The chemical problem at this site is to cover exposed hydrocarbon without stranding the polar groups around it. The target, a DNA-binding protein from Paenibacillus or possibly one domain of it, presents helices and loops on which tryptophans and aliphatic side chains lie among glutamates, glutamines and arginines. Burying the first kind is generally favorable, while burying the second costs energy unless the binder replaces the water they lose.

Target sequence: MLSRNELPNNLTAKNIHDFTNIKLRTVYDLMNKSPERGGIPDVFKIGKPLYAPRESFLRWWDEQQEVGRLHKTS

Starting binder, a nanobody (VHH): QVQLQESGGGLVQAGGSLKLSCTASGLTDSNYILGWFRQIARKKREFVASIFVLNDKTNYLDSVKGRFIISRDDAKNTLYLQMNSLKPEDTAVYYCAARRRVYSGGSYVVTDYWGQGTQVTVSS

Modelled complex:
Amino acid sequence: MLSRNELPNNLTAKNIHDFTNIKLRTVYDLMNKSPERGGIPDVFKIGKPLYAPRESFLRWWDEQQEVGRLHKTS
Amino acid sequence: QVQLQESGGGLVQAGGSLKLSCTASGLTDSNYILGWFRQIARKKREFVASIFVLNDKTNYLDSVKGRFIISRDDAKNTLYLQMNSLKPEDTAVYYCAARRRVYSGGSYVVTDYWGQGTQVTVSS
Repeated sequence: MLSRNELPNNLTAKNIHDFTNIKLRTVYDLMNKSPERGGIPDVFKIGKPLYAPRESFLRWWDEQQEVGRLHKTS
Repeated sequence: QVQLQESGGGLVQAGGSLKLSCTASGLTDSNYILGWFRQIARKKREFVASIFVLNDKTNYLDSVKGRFIISRDDAKNTLYLQMNSLKPEDTAVYYCAARRRVYSGGSYVVTDYWGQGTQVTVSS
């Protein structure tokens, strides 16, 4: 599993799978889904594979990892 | 839209076990953190356990680690909390919760959904 500093500037679905442990099929779905429906933002395509920019992916991932401490009332 | 319903609470002796269930409806787009919270009388609601739906990664309150097990059944849209080795200090109202985060308008919007709660009472 890669550390944050070892991630490439543009991530393939396999990179995201390896970093997050999200099933590869689900990663493809997230890369094809709009951000408003929970998808990874700024996904683009060069040739066959889809890519997510590192900054966009990490921002999305960090938002998904906010667990446990609900600061709803304050 | 999103509705959460807990069940399985009750009275149990110290050292005993209970399994809580939470049926969820209206969950769409699968980017949820599901969890259990509890409110001990006259205290703030506290985090107990969570599971991230996309990769099943779990987190636990330190005082329940090794005793409580969160799990889910995707086919039944049901979240579980297996509570073992129960202690009187585990007495609380237990709430099922879901947290959704989506990108909208240049930032992430957080929405939390809560069930009605189920009472767990552990007698010594």

Every structure and binding effect described here is computed, and none is measured. Residues are numbered sequentially along each chain, not by an antibody scheme.

In the starting model, the binder's CDR1 forms a salt bridge from D29 to target R37 and a hydrogen bond from N31 to the backbone of target G38. In CDR2, F52 and L54 cover a largely hydrophobic patch that includes target I22, L30, W60 and W61. In CDR3, R101 pairs with target E63, and Y108 lies against target R59, W60 and E63. All mutations are in the binder, and each round is built on and compared with the working design, the best one so far.

Round 1 combines F52Q, R101Y, Y108F and D112Y, and the variant is predicted to bind far worse. It has no reliable pose, so its contacts cannot be read. R101Y removes the charge that pairs with target E63, F52Q puts an amide where a ring meets target W61, Y108F drops a hydroxyl, and D112Y adds bulk beside target L70. Their shares in the loss cannot be separated.

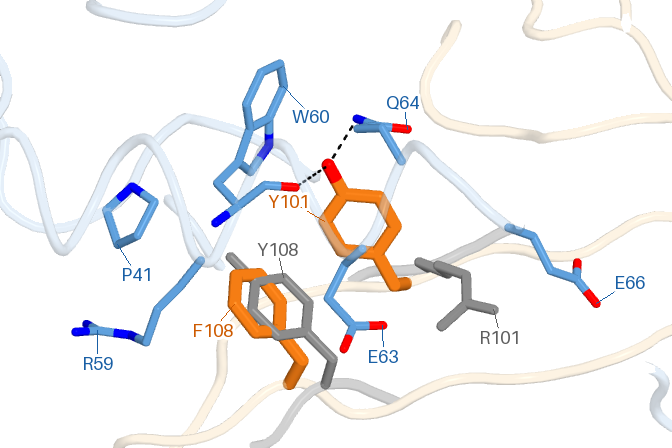
Binder mutations R101Y and Y108F near target R59, W60, E63 and E66, with old side chains in gray, new ones in orange and target residues in blue. Only one of the repeated predictions is pictured each time, with dashes for its possible hydrogen bonds; the discussion ignores those that don't recur across predictions.

Round 2 applies D29G, N31D, F52L and N59S, which together underperform by a wide margin in silico. The placement of the binder is again uncertain. D29G gives up the salt bridge to target R37, and N31D replaces a side chain that can donate a hydrogen bond to the G38 backbone with one that cannot. Either could contribute, but neither is tested apart from the CDR2 changes.

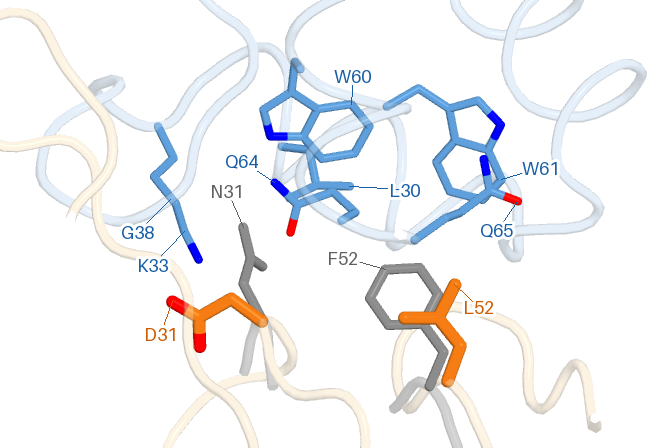
F52L and N31D with target K33, G38, W60, W61 and Q64.

In round 3, Y108I alone is predicted to bind worse. The tyrosine spans target R59, W60 and E63, whereas the isoleucine variant yields no dependable pose. A flat ring can lie across a tryptophan and the aliphatic stems of charged residues, and the result suggests that a shorter, branched hydrocarbon is a poor substitute.

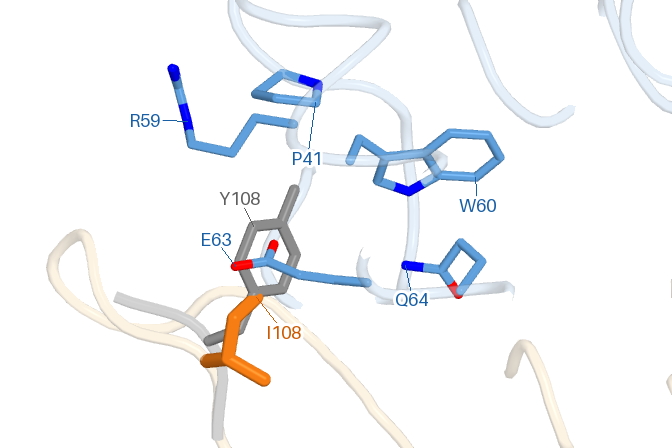
Y108I beside target R59, W60 and E63.

Round 4 makes the CDR1 mutation I33V, with no appreciable change in predicted binding. The isoleucine rests on target V67, while the valine only grazes Q64, and binder Y108 loses its contact with target W60. These losses do not register in the outcome, and the starting design remains the working design.

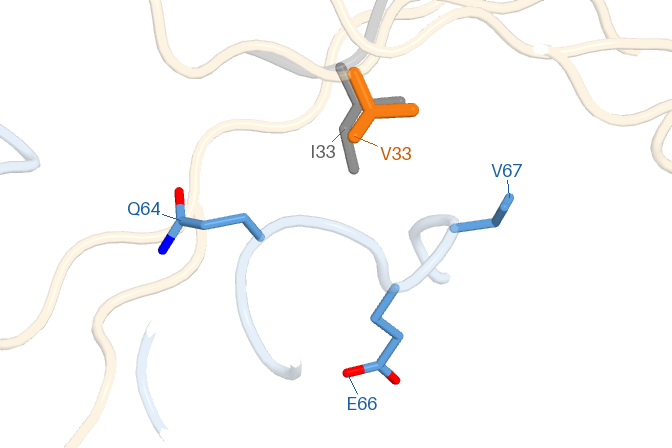
I33V near target Q64, E66 and V67.

Round 5 tests I33L, which also performs on a par with the working design in silico. Leucine contacts target L70 in place of V67, trading one aliphatic partner for another. Position 33 appears to tolerate modest changes of shape, and the mutation is not kept.

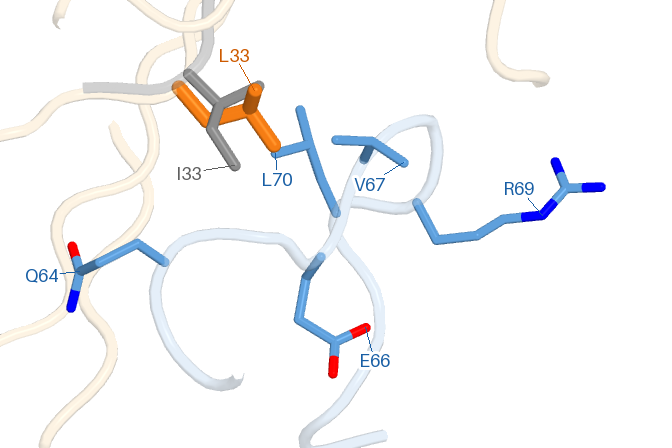
I33L near target V67, R69 and L70.

Round 6 brings together I33V, R99I, S107R and D112E. The variant is predicted to bind better and becomes the working design, with all four carried forward. V33 now lies against target Q65 and V67, and I99 covers V67 as well as the L70 that the arginine reached. R107 makes no persistent contact, and E112 only brushes L70.

Nearby, binder R100 gains a hydrogen bond to the backbone of target R37, the backbone of binder R101 bonds to target Q64, and binder V102 shifts from target E36 to G38, against which binder N31 no longer packs. Replacing a charge with hydrocarbon beside V67 and L70 is a plausible source of the gain, especially as I33V alone is neutral, but R99I is not isolated.

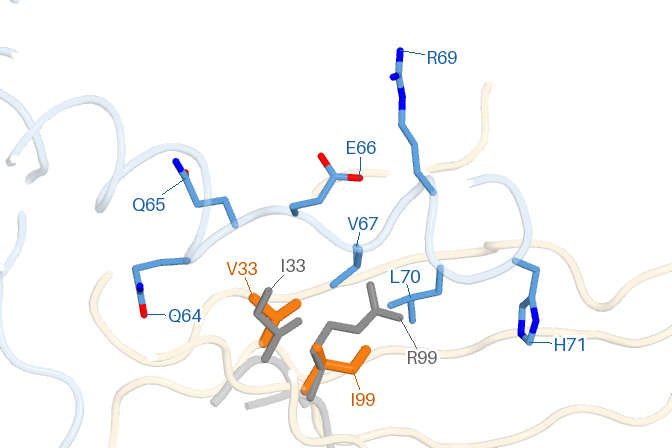
R99I and I33V with target Q65, V67 and L70.

Round 7 introduces Y108L, and the variant underperforms in silico. Leucine keeps the contact with target E63 but reaches neither R59 nor W60. Binder Y103 also comes away from target P35 and P41, although binder N31 regains its packing on G38. The tyrosine may therefore both cover the helix and support the neighboring part of CDR3.

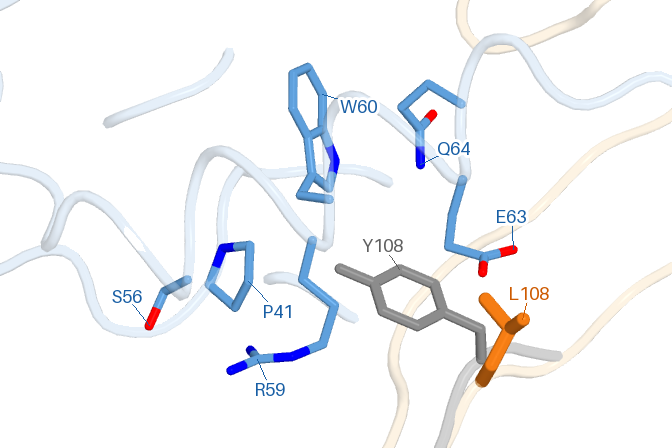
Y108L beside target P41, R59, W60 and E63.

For round 8, the mutations are F52I, L54F, K57S and Y108S, and predicted binding is far worse. No trustworthy complex emerges. Serine cannot cover the surface that Y108 does, and L54F puts a larger, rigid ring where leucine fits against target I22, L30 and W60. The loss agrees with the earlier results at position 108 but cannot be assigned to it.

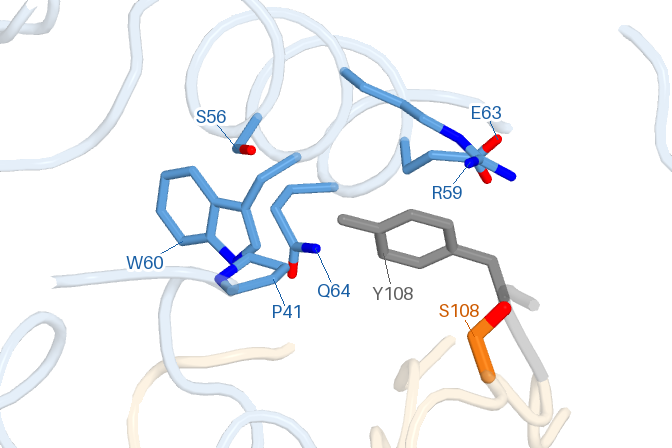
Y108S, overlaid on the working design's pose, with target R59, W60 and E63.

Round 9 pairs V33G and F52G with I99V and Y108D. This set underperforms heavily in silico and leaves the binding mode unresolved. The glycines strip away side chains that meet target W61, Q64, Q65 and V67, and I99V shortens another contact residue. Aspartate at 108 would also sit near the like charge of target E63, so several explanations are available.

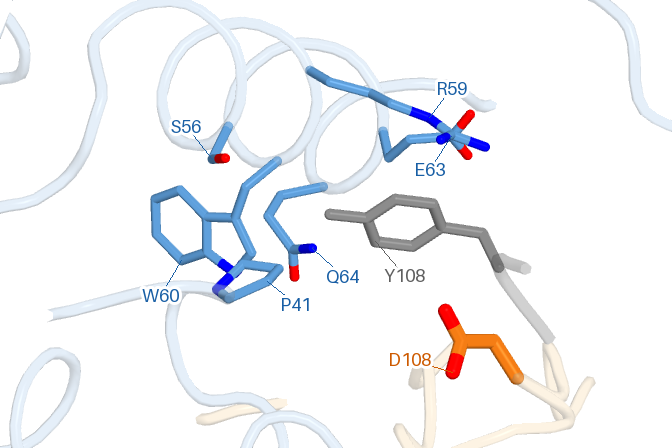
Y108D, overlaid on the working design's pose, near target R59, W60 and E63.

Round 10 changes L54T, N55Y, Y103N and S104G, giving a variant predicted to bind much worse. Without a credible pose, only the former contacts are informative. L54 lies on the hydrophobic patch, N55 bonds to the backbone of target T20, and Y103 rests on target P35 and P41. Smaller, polar residues at 54 and 103 would probably cover those nonpolar surfaces less well.

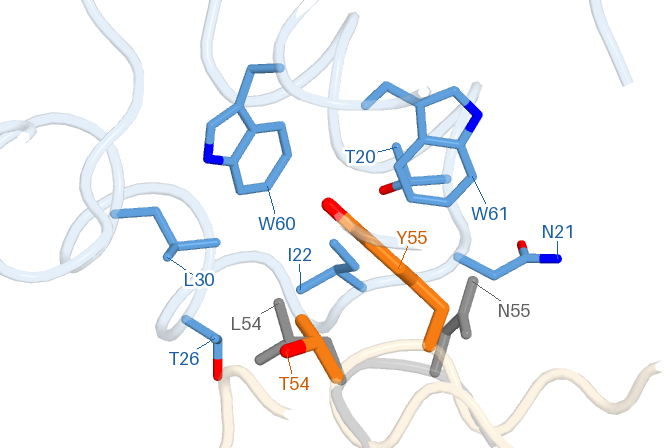
N55Y and L54T, overlaid on the working design's pose, with target T20, I22, L30 and W60.

In round 11, the single CDR2 mutation S50I is predicted to bind far worse. The serine makes only glancing contact with target V67, and the isoleucine variant cannot be placed with confidence. A larger branched side chain may crowd the interface or disturb the binder's own packing. A light contact beside a hydrophobic residue does not necessarily mean there is room to fill.

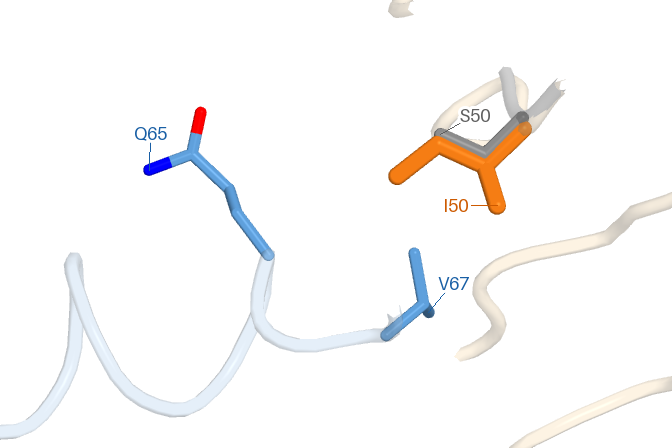
S50I, overlaid on the working design's pose, near target Q65 and V67.

Round 12 tests V33F, which underperforms the working design in silico. The ring retains the valine's contacts with target Q65 and V67 and adds Q64. However, binder F52 loses target Q65, and binder Y103 loses target P41. Since valine, isoleucine and leucine are interchangeable in the starting design, the likely inference is that a ring here is bulky enough to displace other contacts.

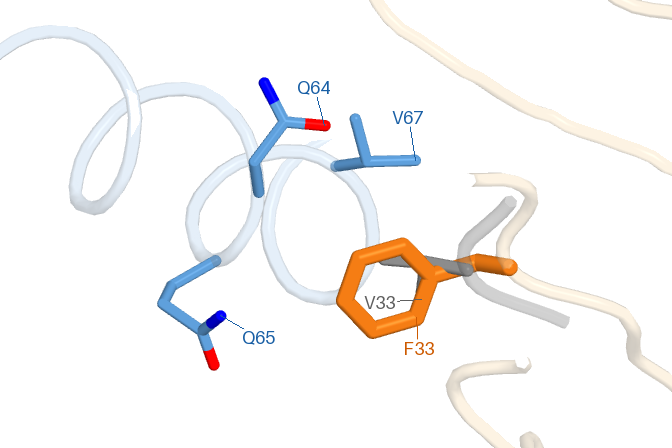
V33F against target Q64, Q65 and V67.

Round 13 combines N31L, S50A, N55W and Y108E, and the predicted loss of binding is large. The variant has no well-defined pose. N31L and N55W remove the amides that bond to the backbone at target G38 and T20, while Y108E brings a negative charge toward target E63. The round says little about any one mutation, including the conservative S50A.

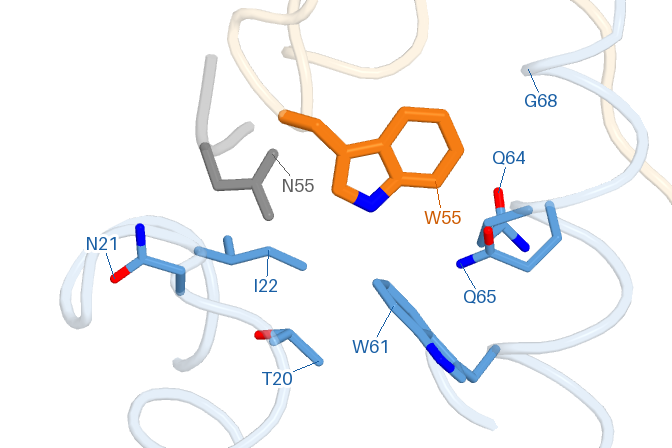
N55W near target T20, N21, I22 and W61.

With L54T, I99F, Y103T and Y108L, round 14 falls far below the working design in silico. Its orientation on the target is uncertain. Y108L is already unfavorable alone, and the larger loss here suggests an added cost from the others. That could be reduced nonpolar coverage at 54 and 103, or crowding by F99 near target V67 and L70.

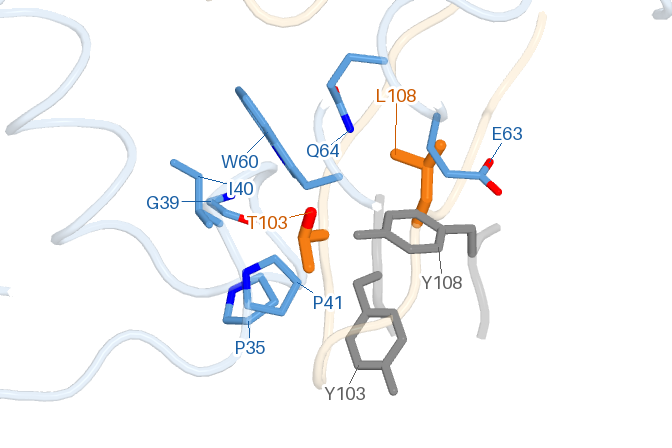
Y108L and Y103T, overlaid on the working design's pose, with target P35, P41, W60 and E63.

Round 15 applies N55S, R100D, R101K and E112I, and predicted binding stays about the same. K101 preserves the salt bridge with target E63 and bonds to the backbone of E63 and E66. S55 gives up the bond to target T20 and touches W61, D100 loses the bond to R37, and I112 packs against L70. Smaller shifts include binder L54 reaching target T26 and binder V102 leaving G38.

Gains and losses may cancel, but the backbone bonds from N55 and R100 appear dispensable in this combination. None of the mutations is carried forward.

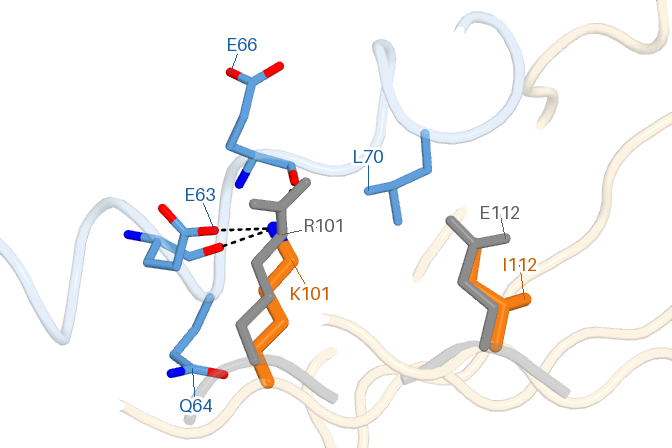
R101K and E112I with target E63, Q64, E66 and L70.

Round 16 makes Y108T, which is predicted to bind worse. Threonine hydrogen-bonds to target E63 but loses R59 and W60. Binder R101 loses its salt bridge to that same glutamate, and binder Y103 leaves target P35, while binder N31 again packs on G38. As with leucine, a smaller side chain seems unable to replace the ring's coverage, even with a new hydrogen bond.

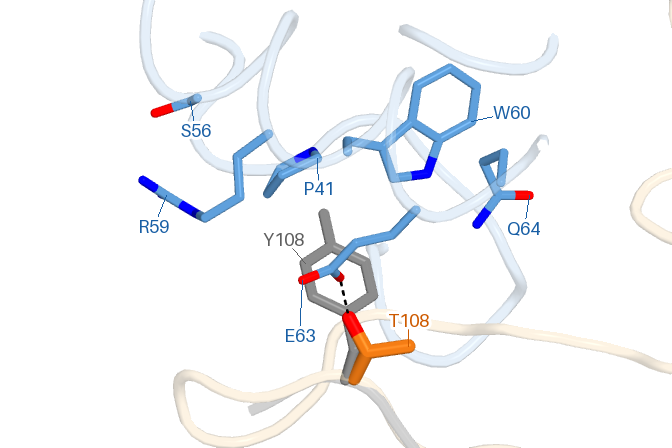
Y108T beside target R59, W60 and E63.

Round 17 reverts one earlier mutation with E112D, and the two designs are about level in silico. Glutamate skims target L70, and aspartate skims L70 and H71. Side-chain length seems to matter little here, which argues against D112E as the source of the gain in round 6. The working design keeps E112.

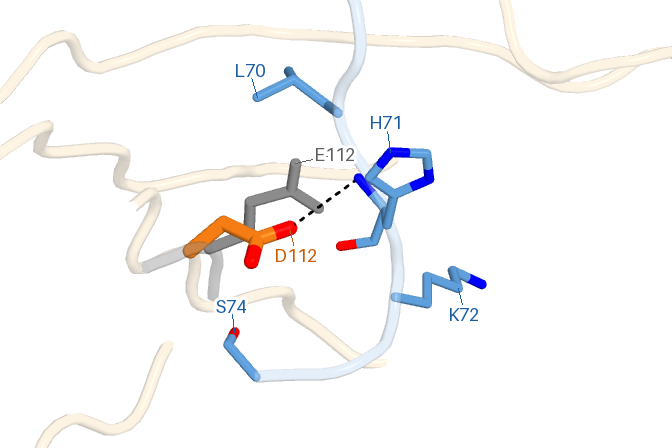
E112D near target L70, H71 and K72.

In round 18, the CDR3 mutation T111S outperforms the working design in silico and is carried forward. Neither threonine nor serine makes a lasting contact with the target, and the only gain is between binder framework residue K44 and target T73. The contacts do not explain the result, though removing a methyl group might alter how the loop settles.

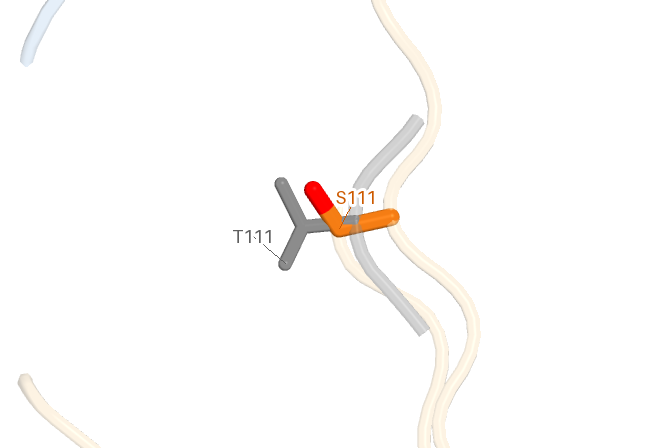
T111S, with no target residue close enough to be drawn.

Round 19 introduces F52V, which is predicted to bind better and is retained. Phenylalanine contacts target W61, Q64 and Q65, whereas valine keeps only Q65. Its neighbors take up the difference, with binder L54 reaching Q64 and binder N55 reaching W61, while binder E112 loses its packing on target L70. The smaller side chain may let CDR2 sit more closely on the helix. Glutamine, leucine, isoleucine and glycine appear here only in unfavorable combinations, so their individual effects remain unknown.

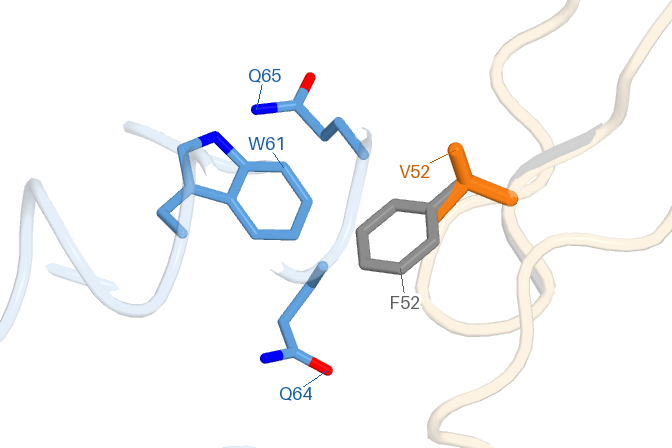
F52V beside target W61, Q64 and Q65.

The best design overall carries I33V, F52V, R99I, S107R, T111S and D112E. It is predicted to bind far better than the starting design, and its interface is modelled with confidence.

Final sequence: QVQLQESGGGLVQAGGSLKLSCTASGLTDSNYVLGWFRQIARKKREFVASIVVLNDKTNYLDSVKGRFIISRDDAKNTLYLQMNSLKPEDTAVYYCAAIRRVYSGGRYVVSEYWGQGTQVTVSS

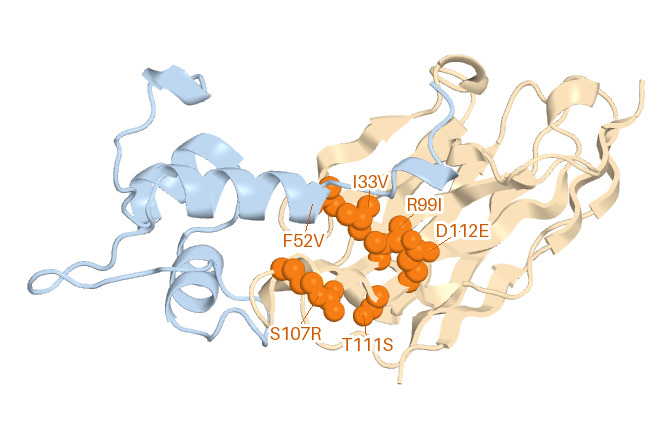
The whole final complex, with the target in pale blue, the binder in pale orange and the side chains that differ from the start as orange spheres.

On this target, the predictions favor a binder that lays a tyrosine at position 108 across target R59, W60 and E63, and keeps a positive side chain at 101 to pair with E63. Arginine fills that role in the final design, and lysine does so in a neutral combination. The predictions also favor compact aliphatic residues along the target's Q65 and V67: valine at binder positions 33 and 52 and, less certainly, isoleucine at 99. Serine is preferred to threonine at 111 for no evident reason, and either acidic residue serves at 112.

Other contacts in the final model are worth preserving, though none is tested alone. Binder L54 covers target I22, W60 and Q64, and binder Y103 rests on target P35 and P41. Binder N31, N55 and R100 bond to the backbone at target G38, T20 and R37, and binder D29 now pairs with target K33. Framework residues F37, E46 and F47 meet target H71, T73 and V67.

The changes to avoid, according to the predictions, are a smaller aliphatic or polar residue at 108, a bulky branched residue at 50 and an aromatic ring at 33. Added bulk is best judged by its effect on neighboring contacts, since a side chain that touches more of this target can still lower predicted binding.